# Editing a minibinder against a DUF3343 protein

The surface this binder covers combines a helix, neighbouring strands and adjoining loops of a DUF3343 domain-containing protein from Oceanirhabdus. An 85-residue minibinder lies across it, using its second helix and the loop that follows.

Target sequence: MDKIYLITFKNTHDAIKGESIANKKNVKVRVMPTPTKITKSCGISLEMNHENMLILKEEIKKEKMNINNIYLIKNGEYISSEIDNI

Starting binder: NPLGAVLASAADARKAALAIKDPQMRNFALDLIELIVFGPPEVIERPSADDYESDSEQDKREFREFLKEARKLAEPVIEYRKANQ

Modelled complex:
Amino acid sequence: MDKIYLITFKNTHDAIKGESIANKKNVKVRVMPTPTKITKSCGISLEMNHENMLILKEEIKKEKMNINNIYLIKNGEYISSEIDNI
Amino acid sequence: NPLGAVLASAADARKAALAIKDPQMRNFALDLIELIVFGPPEVIERPSADDYESDSEQDKREFREFLKEARKLAEPVIEYRKANQ
């Protein structure tokens, strides 16, 4: 079973940069509406599998990609995930 | 005028986005316009009404109508970028 992650952003500017970085890294992402239960985030989120999340993890740690939160999607629930535990 | 074409198409997409009744999808649609204009134009091919969690066929129809307008942005954006090197 492949793990699926959702990355949220504080604002649209950060989401635009995040999508651009994913594109440049050939990381396959799905552009998704941010779930209503997730607050303090813009309406755009990025969804990807574990392999692709690991690639973006490095960009986030280098501070090239500014994010709000990372969630693991499991059984329709969004479980907050710490970047160092991925 | 390439910039004028982008602005006109963005206004049409914005009008369609504002017609969406569901606040989550309306906010997503408005943010998506910015992503198309300032990000890669091919991003518009990724979102789908079928990926939206709503079970409402009306919500899906409204978002599909928005996507029709939003997809028209790709060509003007590409042409504008060409004109500006």
């Amino acid at each position: 079973m492949d793990k699926i992650y959702l990355i949220t952003f504080k604002n649209t500017h950060d989401a635009i940069k995040g999508e651009s970085i994913a594109n440049k890294k050939n990381v396959k992402v799905r552009v998704m509406p941010t779930p209503t239960k997730i607050t303090k985030s813009c309406g755009i989120s990025l969804e990807m599998n574990h392999e692709n999340m690991l690639i973006l993890k490095e960009e986030i740690k280098k501070e090239k990609m500014n994010i709000n939160n990372i969630y693991l999607i499991k059984n329709g629930e969004y479980i907050s995930s710490e970047i160092d535990n991925i | 005028n390439p910039l004028g074409a982008v602005l006109a198409s963005a206004a049409d997409a914005r009008k369609a986005a504002l017609a969406i009744k569901d606040p989550q999808m309306r906010n997503f649609a408005l943010d998506l316009i910015e992503l198309i204009v300032f990000g890669p134009p091919e991003v518009i091919e990724r979102p789908s009404a079928d990926d939206y969690e709503s079970d409402s066929e009306q919500d899906k129809r409204e978002f599909r109508e928005f996507l029709k307008e939003a997809r028209k942005l790709a060509e003007p954006v590409i042409e504008y970028r060409k004109a500006n090197q």

Every structure and binding verdict here comes from computer modelling, not measurement. Each mutant is built on the running best and compared with it.

## p.Arg46Tyr

Would p.Arg46Tyr be predicted to help or hurt the interaction? Help. This loop position gives up a salt bridge to target Glu19, and the tyrosine only grazes target Arg30 and Val31. Binder Pro47 now rests on target Pro33, though contacts with target Gly43 and Ile16 lapse. The loop may simply settle better. This becomes the running best.

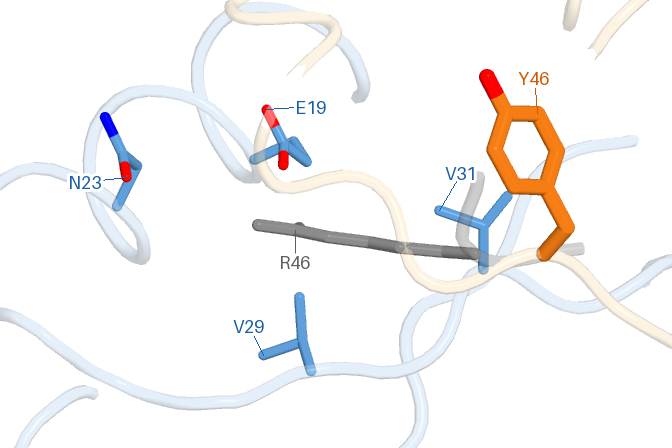
Binder p.Arg46Tyr near target Glu19 and Val31, with the old side chain gray, the new one orange and target residues blue. In every panel, a dashed line is a polar contact in that particular model; a bond that most other predictions lack is treated as absent in the text.

## p.Asp31Thr

Is predicted binding preserved, improved or reduced following p.Asp31Thr? Greatly reduced. From the second helix, the aspartate hydrogen-bonds to target Thr12 and packs against it and target Ile44. With threonine, the model finds no reliable placement for the binder, suggesting that a hydroxyl cannot replace this carboxylate. Asp31 stays.

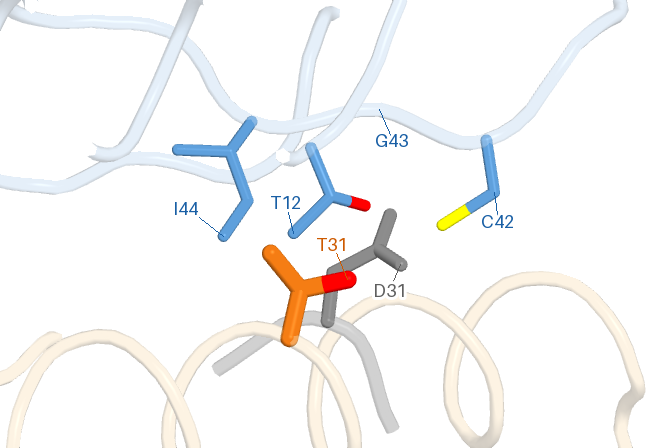
Binder p.Asp31Thr beside target Thr12, Gly43 and Ile44.

## p.Pro40Ser

Should we expect p.Pro40Ser to keep, gain or lose binding? Gain, by a wide margin. The loop proline lies against target Glu19, Ser20 and Asn23. Serine brings a hydroxyl and a free backbone NH, and hydrogen-bonds to target Glu19 and Asn23, which probably suits this polar patch better. The contacts with target Gly43 and Ile16 also return. We carry it forward.

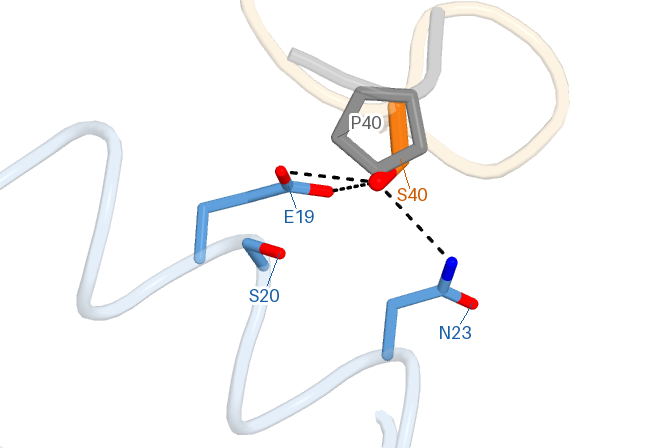
Binder p.Pro40Ser with target Glu19, Ser20 and Asn23.

## p.Phe28Arg

Does p.Phe28Arg help or hurt in the model? It hurts badly. The helix phenylalanine covers target Val31, Met32, Pro33 and Ile44, whereas arginine leaves no trustworthy bound arrangement. Burying a charge on this greasy patch is the likely cost, and the edit is dropped.

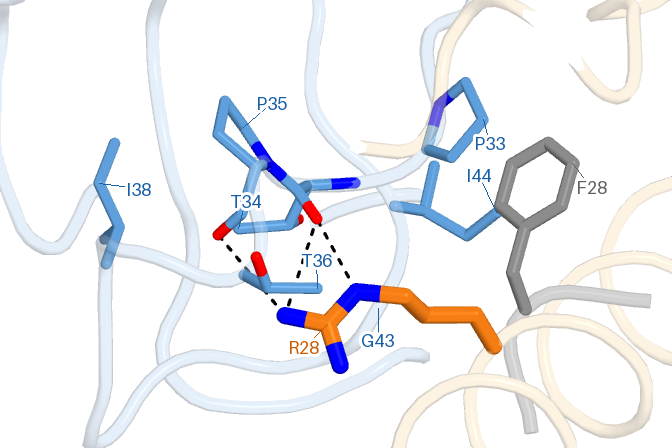
Binder p.Phe28Arg near target Pro33, Gly43 and Ile44.

## p.Glu45His

What happens to computed binding after p.Glu45His? It is preserved. Both loop residues lean on target Arg30 and form a backbone-to-backbone hydrogen bond with target Val31, so the negative charge seems dispensable. Binder Glu53 adds packing on target Thr36, but the running best stands.

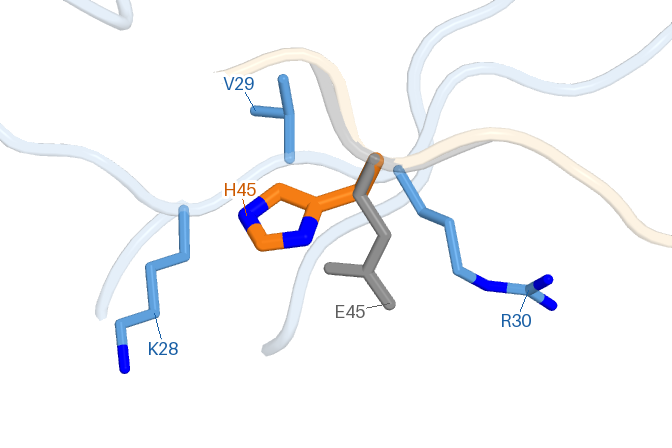
Binder p.Glu45His next to target Lys28, Val29 and Arg30.

## p.Leu32Ser

Is p.Leu32Ser expected to keep, gain or lose binding? Likely to lose it. The helix leucine just brushes target Val31 and Ile44, and serine brushes only Ile44. Such faint contacts explain little; leucine may also support the binder's own fold. We keep it.

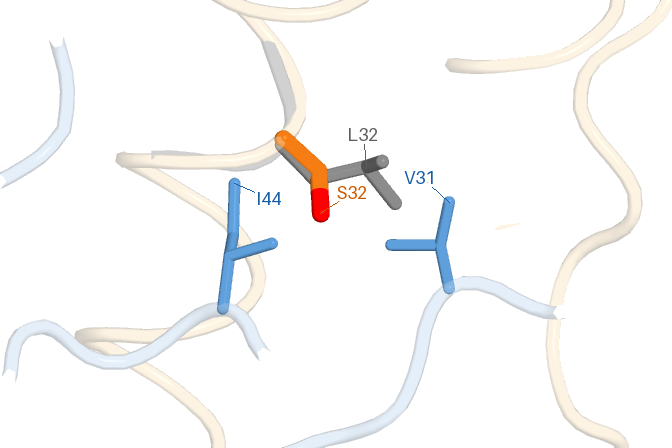
Binder p.Leu32Ser facing target Val31 and Ile44.

## p.Phe28Met/p.Glu34Arg/p.Leu35Ile

Would p.Phe28Met/p.Glu34Arg/p.Leu35Ile help or hurt the modelled interaction? Hurt, severely. All three sit in the second helix. Methionine loses phenylalanine's contact with target Val31, while arginine packs on target Thr12 as glutamate did. Leucine spans target Ile16, Glu19, Val31 and Ile44, but isoleucine reaches only Ile44. That shrinkage is a plausible cause, though no edit is isolated. The set is discarded.

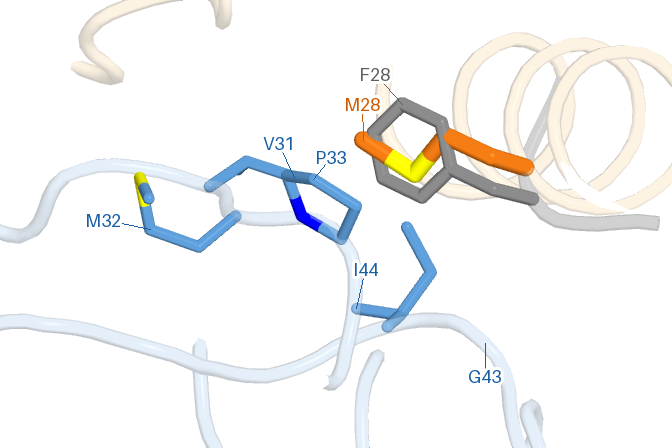
The p.Phe28Met edit in this mutant, with target Val31, Met32, Pro33 and Ile44.

## p.Leu35Ala/p.Asp51Glu/p.Glu53Asp

Is predicted binding preserved, improved or reduced by p.Leu35Ala/p.Asp51Glu/p.Glu53Asp? Sharply reduced. Alanine scarcely reaches the surface leucine covered. In the loop, Glu51 keeps the salt bridge to target Arg30 but leaves target Met32, and the shorter Asp53 loses the hydrogen bonds to target Thr36. Any of these could contribute, and none is kept.

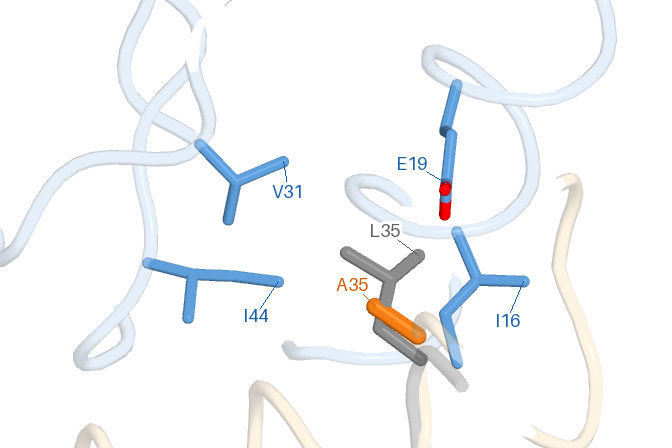
The p.Leu35Ala edit in this mutant, with target Ile16, Glu19, Val31 and Ile44.

## p.Gln24Tyr

Do we expect p.Gln24Tyr to keep, gain or lose binding? Likely to keep it. Like glutamine, tyrosine at this helix position hydrogen-bonds to the backbone of target Thr34 and lies on target Thr36. There appears to be room for a ring, but the running best is unchanged.

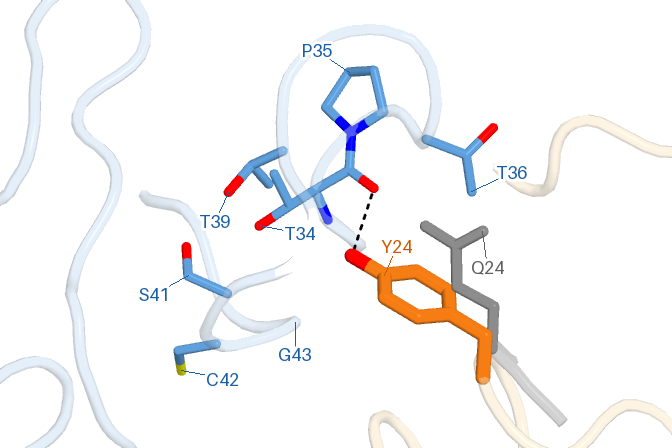
Binder p.Gln24Tyr beside target Thr34, Pro35 and Thr36.

## p.Gln24Trp/p.Phe28Met/p.Tyr52Ile

Does the model say p.Gln24Trp/p.Phe28Met/p.Tyr52Ile helps or hurts? It helps. Tryptophan keeps glutamine's contacts and adds packing on target Thr34. Methionine holds target Pro33 and reaches Gly43, giving up Val31, Met32 and Ile44, while binder Pro47 picks up target Val31. In the loop, isoleucine grazes target Pro33, where tyrosine had no lasting contact. The credit belongs to the combination, our new running best.

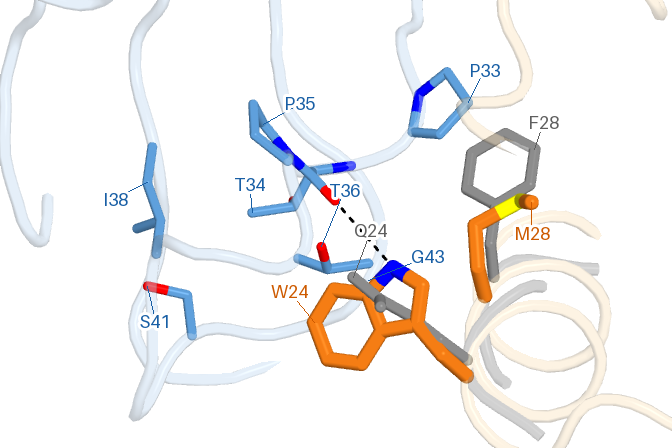
The p.Phe28Met and p.Gln24Trp edits with target Pro33, Thr34, Thr36 and Gly43.

## p.Pro47Trp

How does computed binding respond to p.Pro47Trp? It falls steeply. Tryptophan extends the loop proline's hold on target Val31 and Pro33 to Met32 and Ile44, and hydrogen-bonds to the Val31 backbone. However, binder Ser40 and Val43 lose their packing on target Asn23, and Ser40 its backbone bond to target Glu19. The bulk probably displaces the loop. Proline stays.

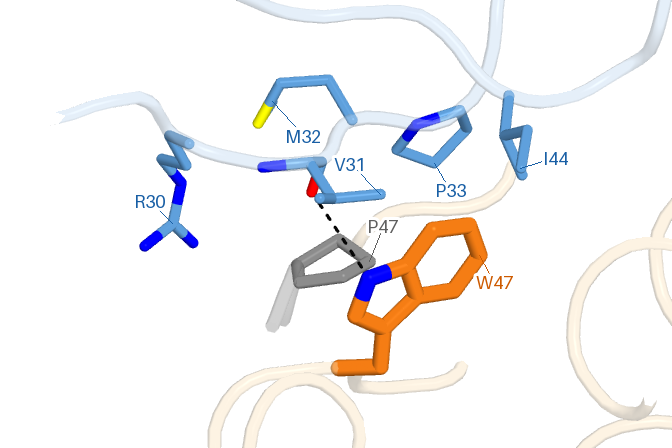
Binder p.Pro47Trp against target Val31, Met32, Pro33 and Ile44.

## p.Glu45Trp/p.Asp51Trp/p.Glu53Thr

Is p.Glu45Trp/p.Asp51Trp/p.Glu53Thr expected to keep, gain or lose binding? Likely to lose a great deal. Trp45 lets go of target Arg30 and Val31. Trp51 trades the Arg30 salt bridge for the hydrophobic patch, and Thr53 abandons target Thr36 for Pro33. Binder Leu35 also loses much of its packing. The new hydrophobic contacts apparently cannot repay these losses, and the set is dropped.

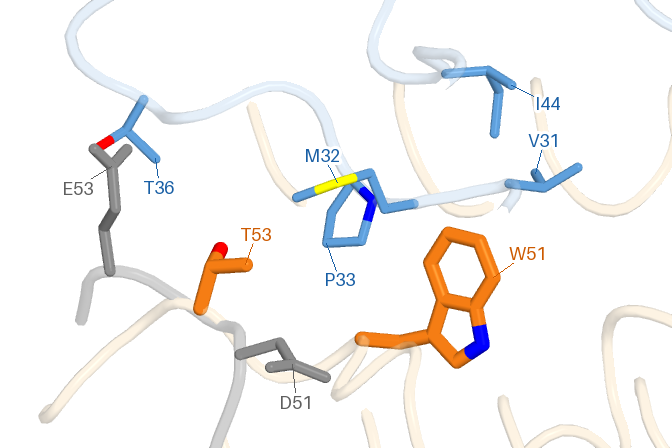
The p.Asp51Trp and p.Glu53Thr edits near target Met32, Pro33 and Thr36, with the old binder overlaid on the new pose.

## p.Asp31Phe

Would p.Asp31Phe be predicted to help or hurt? Hurt, heavily. The ring still touches target Thr12, but aspartate's hydrogen bonds to Thr12 and the target Gly43 backbone vanish, as does its packing on target Ile44. Together with the threonine result, this suggests a need for a compact carboxylate, which we retain.

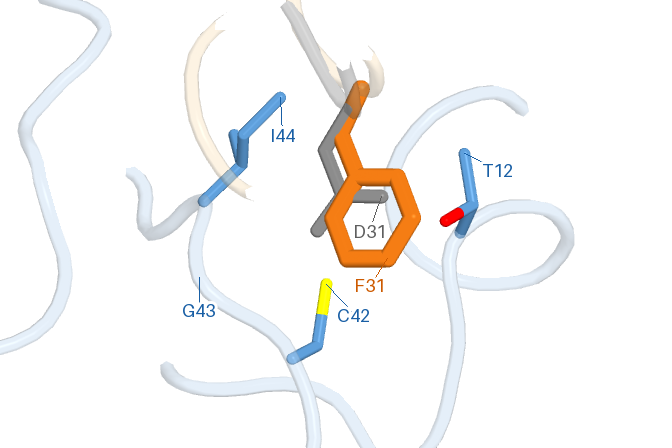
Binder p.Asp31Phe near target Thr12, Gly43 and Ile44.

## p.Gly39Pro

Is modelled binding preserved, improved or reduced following p.Gly39Pro? Much reduced. The loop glycine skims target Ile16 and Glu19, whereas proline makes no steady contact. The binder shifts, losing its contacts with target Gly43 and Ile16 and Ser40's backbone bond to target Glu19. Proline probably forbids a turn that glycine allows, so glycine remains.

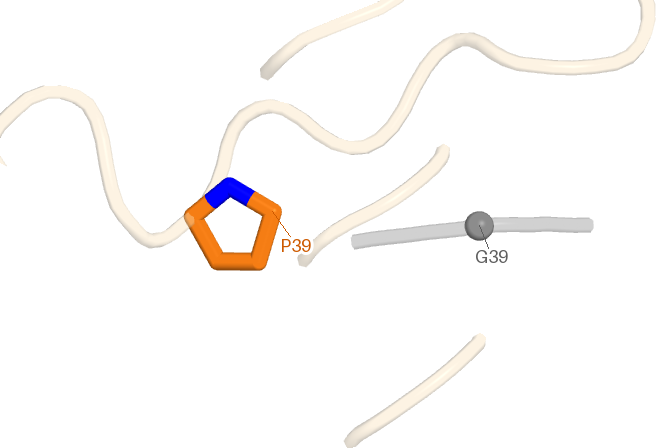
Binder p.Gly39Pro, with the old binder overlaid on the new pose and no target residue near enough to draw.

## p.Glu45Phe

Should p.Glu45Phe be expected to keep, gain or lose binding? Lose, substantially. The contact with target Arg30 and the backbone bond to target Val31 both go, and binder Ser40 releases target Asn23. Histidine was tolerated here, so the trouble may be a larger, nonpolar ring rather than the missing charge. We keep glutamate.

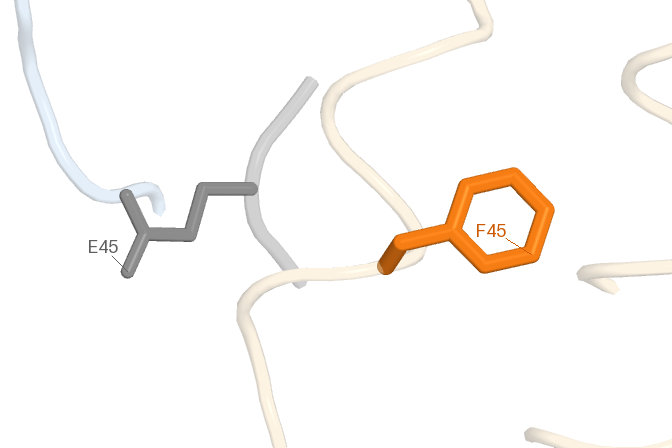
Binder p.Glu45Phe, with the old binder overlaid on the new pose and no target residue within drawing range.

## p.Pro47Phe

Does p.Pro47Phe help or hurt the predicted interaction? It hurts greatly. Phenylalanine adds target Met32 to proline's contacts, but binder Phe38 leaves target Ile16, and binder Ser40 and Val43 stop packing on target Asn23. As with tryptophan, a local gain seems to unseat the loop. The edit is set aside.

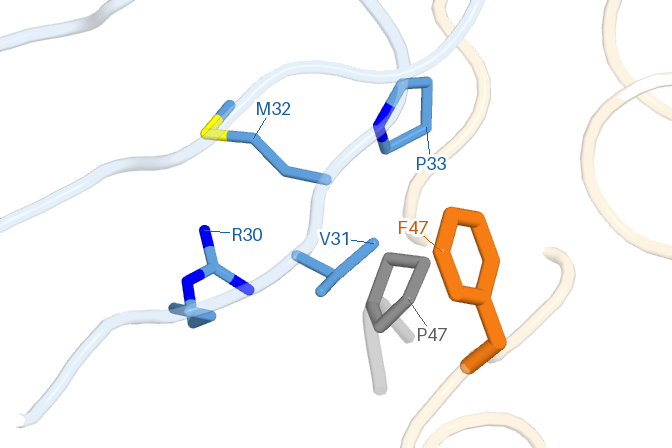
Binder p.Pro47Phe with target Val31, Met32 and Pro33.

## p.Trp24Glu

What becomes of computed binding after p.Trp24Glu? It is essentially preserved. Glutamate still lies on target Thr36 but loses the hydrogen bond and packing at target Thr34. Those contacts appear to matter little, which cautions against crediting tryptophan for the earlier combined gain. The running best keeps Trp24.

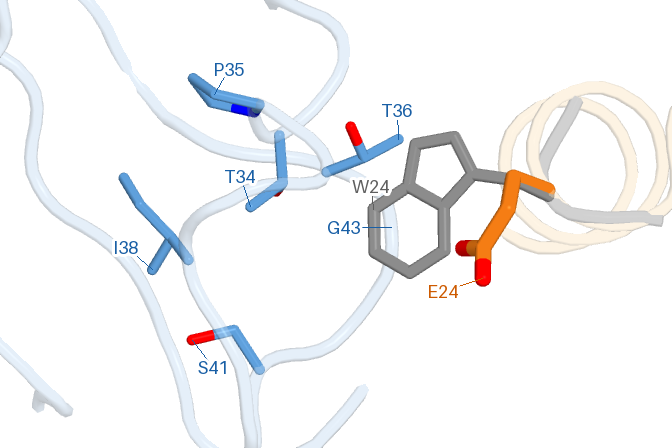
Binder p.Trp24Glu beside target Thr34, Pro35 and Thr36.

## p.Leu32Trp

Is p.Leu32Trp expected to keep, gain or lose binding? Likely to lose a lot. Where leucine barely reached, tryptophan covers target Val31, Met32, Pro33 and Ile44 and hydrogen-bonds to the target Gly43 backbone. Yet binder Glu45 loses its backbone bond to target Val31, and packing on target Asn23 fades. The ring probably wedges the loop away, and leucine stays.

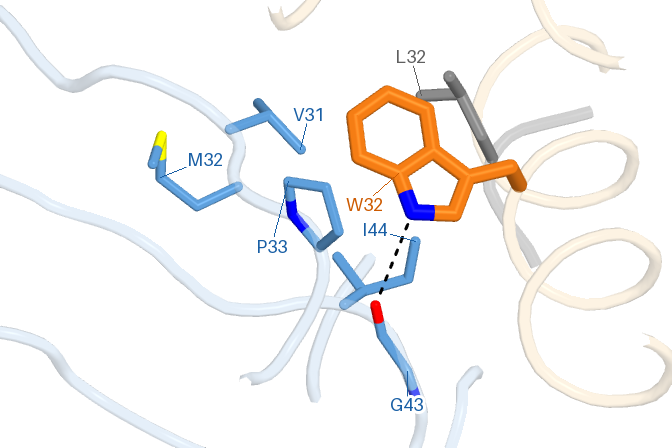
Binder p.Leu32Trp against target Val31, Pro33, Gly43 and Ile44.

## The resulting design

The best design overall carries p.Gln24Trp/p.Phe28Met/p.Pro40Ser/p.Arg46Tyr/p.Tyr52Ile. It is predicted to bind far better than the starting binder, with a confidently modelled interface.

Final binder: NPLGAVLASAADARKAALAIKDPWMRNMALDLIELIVFGSPEVIEYPSADDIESDSEQDKREFREFLKEARKLAEPVIEYRKANQ

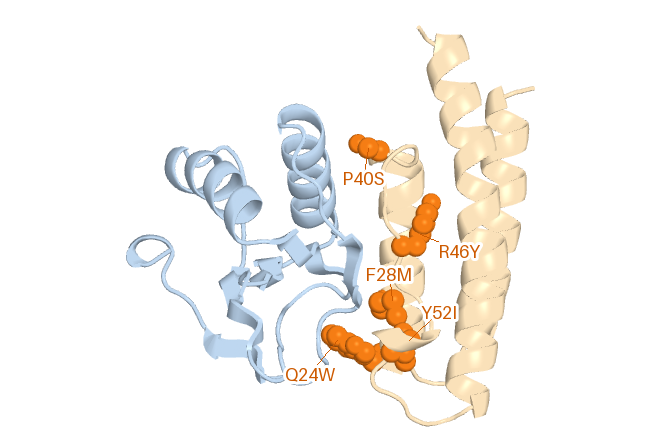
The final complex, with the target pale blue, the binder pale orange and side chains that differ from the start as orange spheres.

## What this target wants

On the binder's helix, the predictions favor Asp31 for hydrogen bonding to target Thr12 and Gly43, and an uncharged, hydrophobic residue at 28 over target Pro33. Position 32 does best with a mid-sized leucine. Leu35 also looks worth keeping, although it changes only alongside other edits. Position 24 is permissive.

In the binder's loop, they favor a flexible Gly39, Ser40 bonding to target Glu19 and Asn23, Tyr46 over arginine, and a compact Pro47. Position 45 needs a polar residue that preserves backbone pairing with target Val31. Asp51 and Glu53 plausibly secure target Arg30 and Thr36, though neither is tested alone.

Avoid arginine at 28, proline at 39, and large hydrophobic rings at 31, 32, 45 and 47. In these models, extra packing on the target's hydrophobic patch does not pay when it pulls the binder's loop off the target's helix.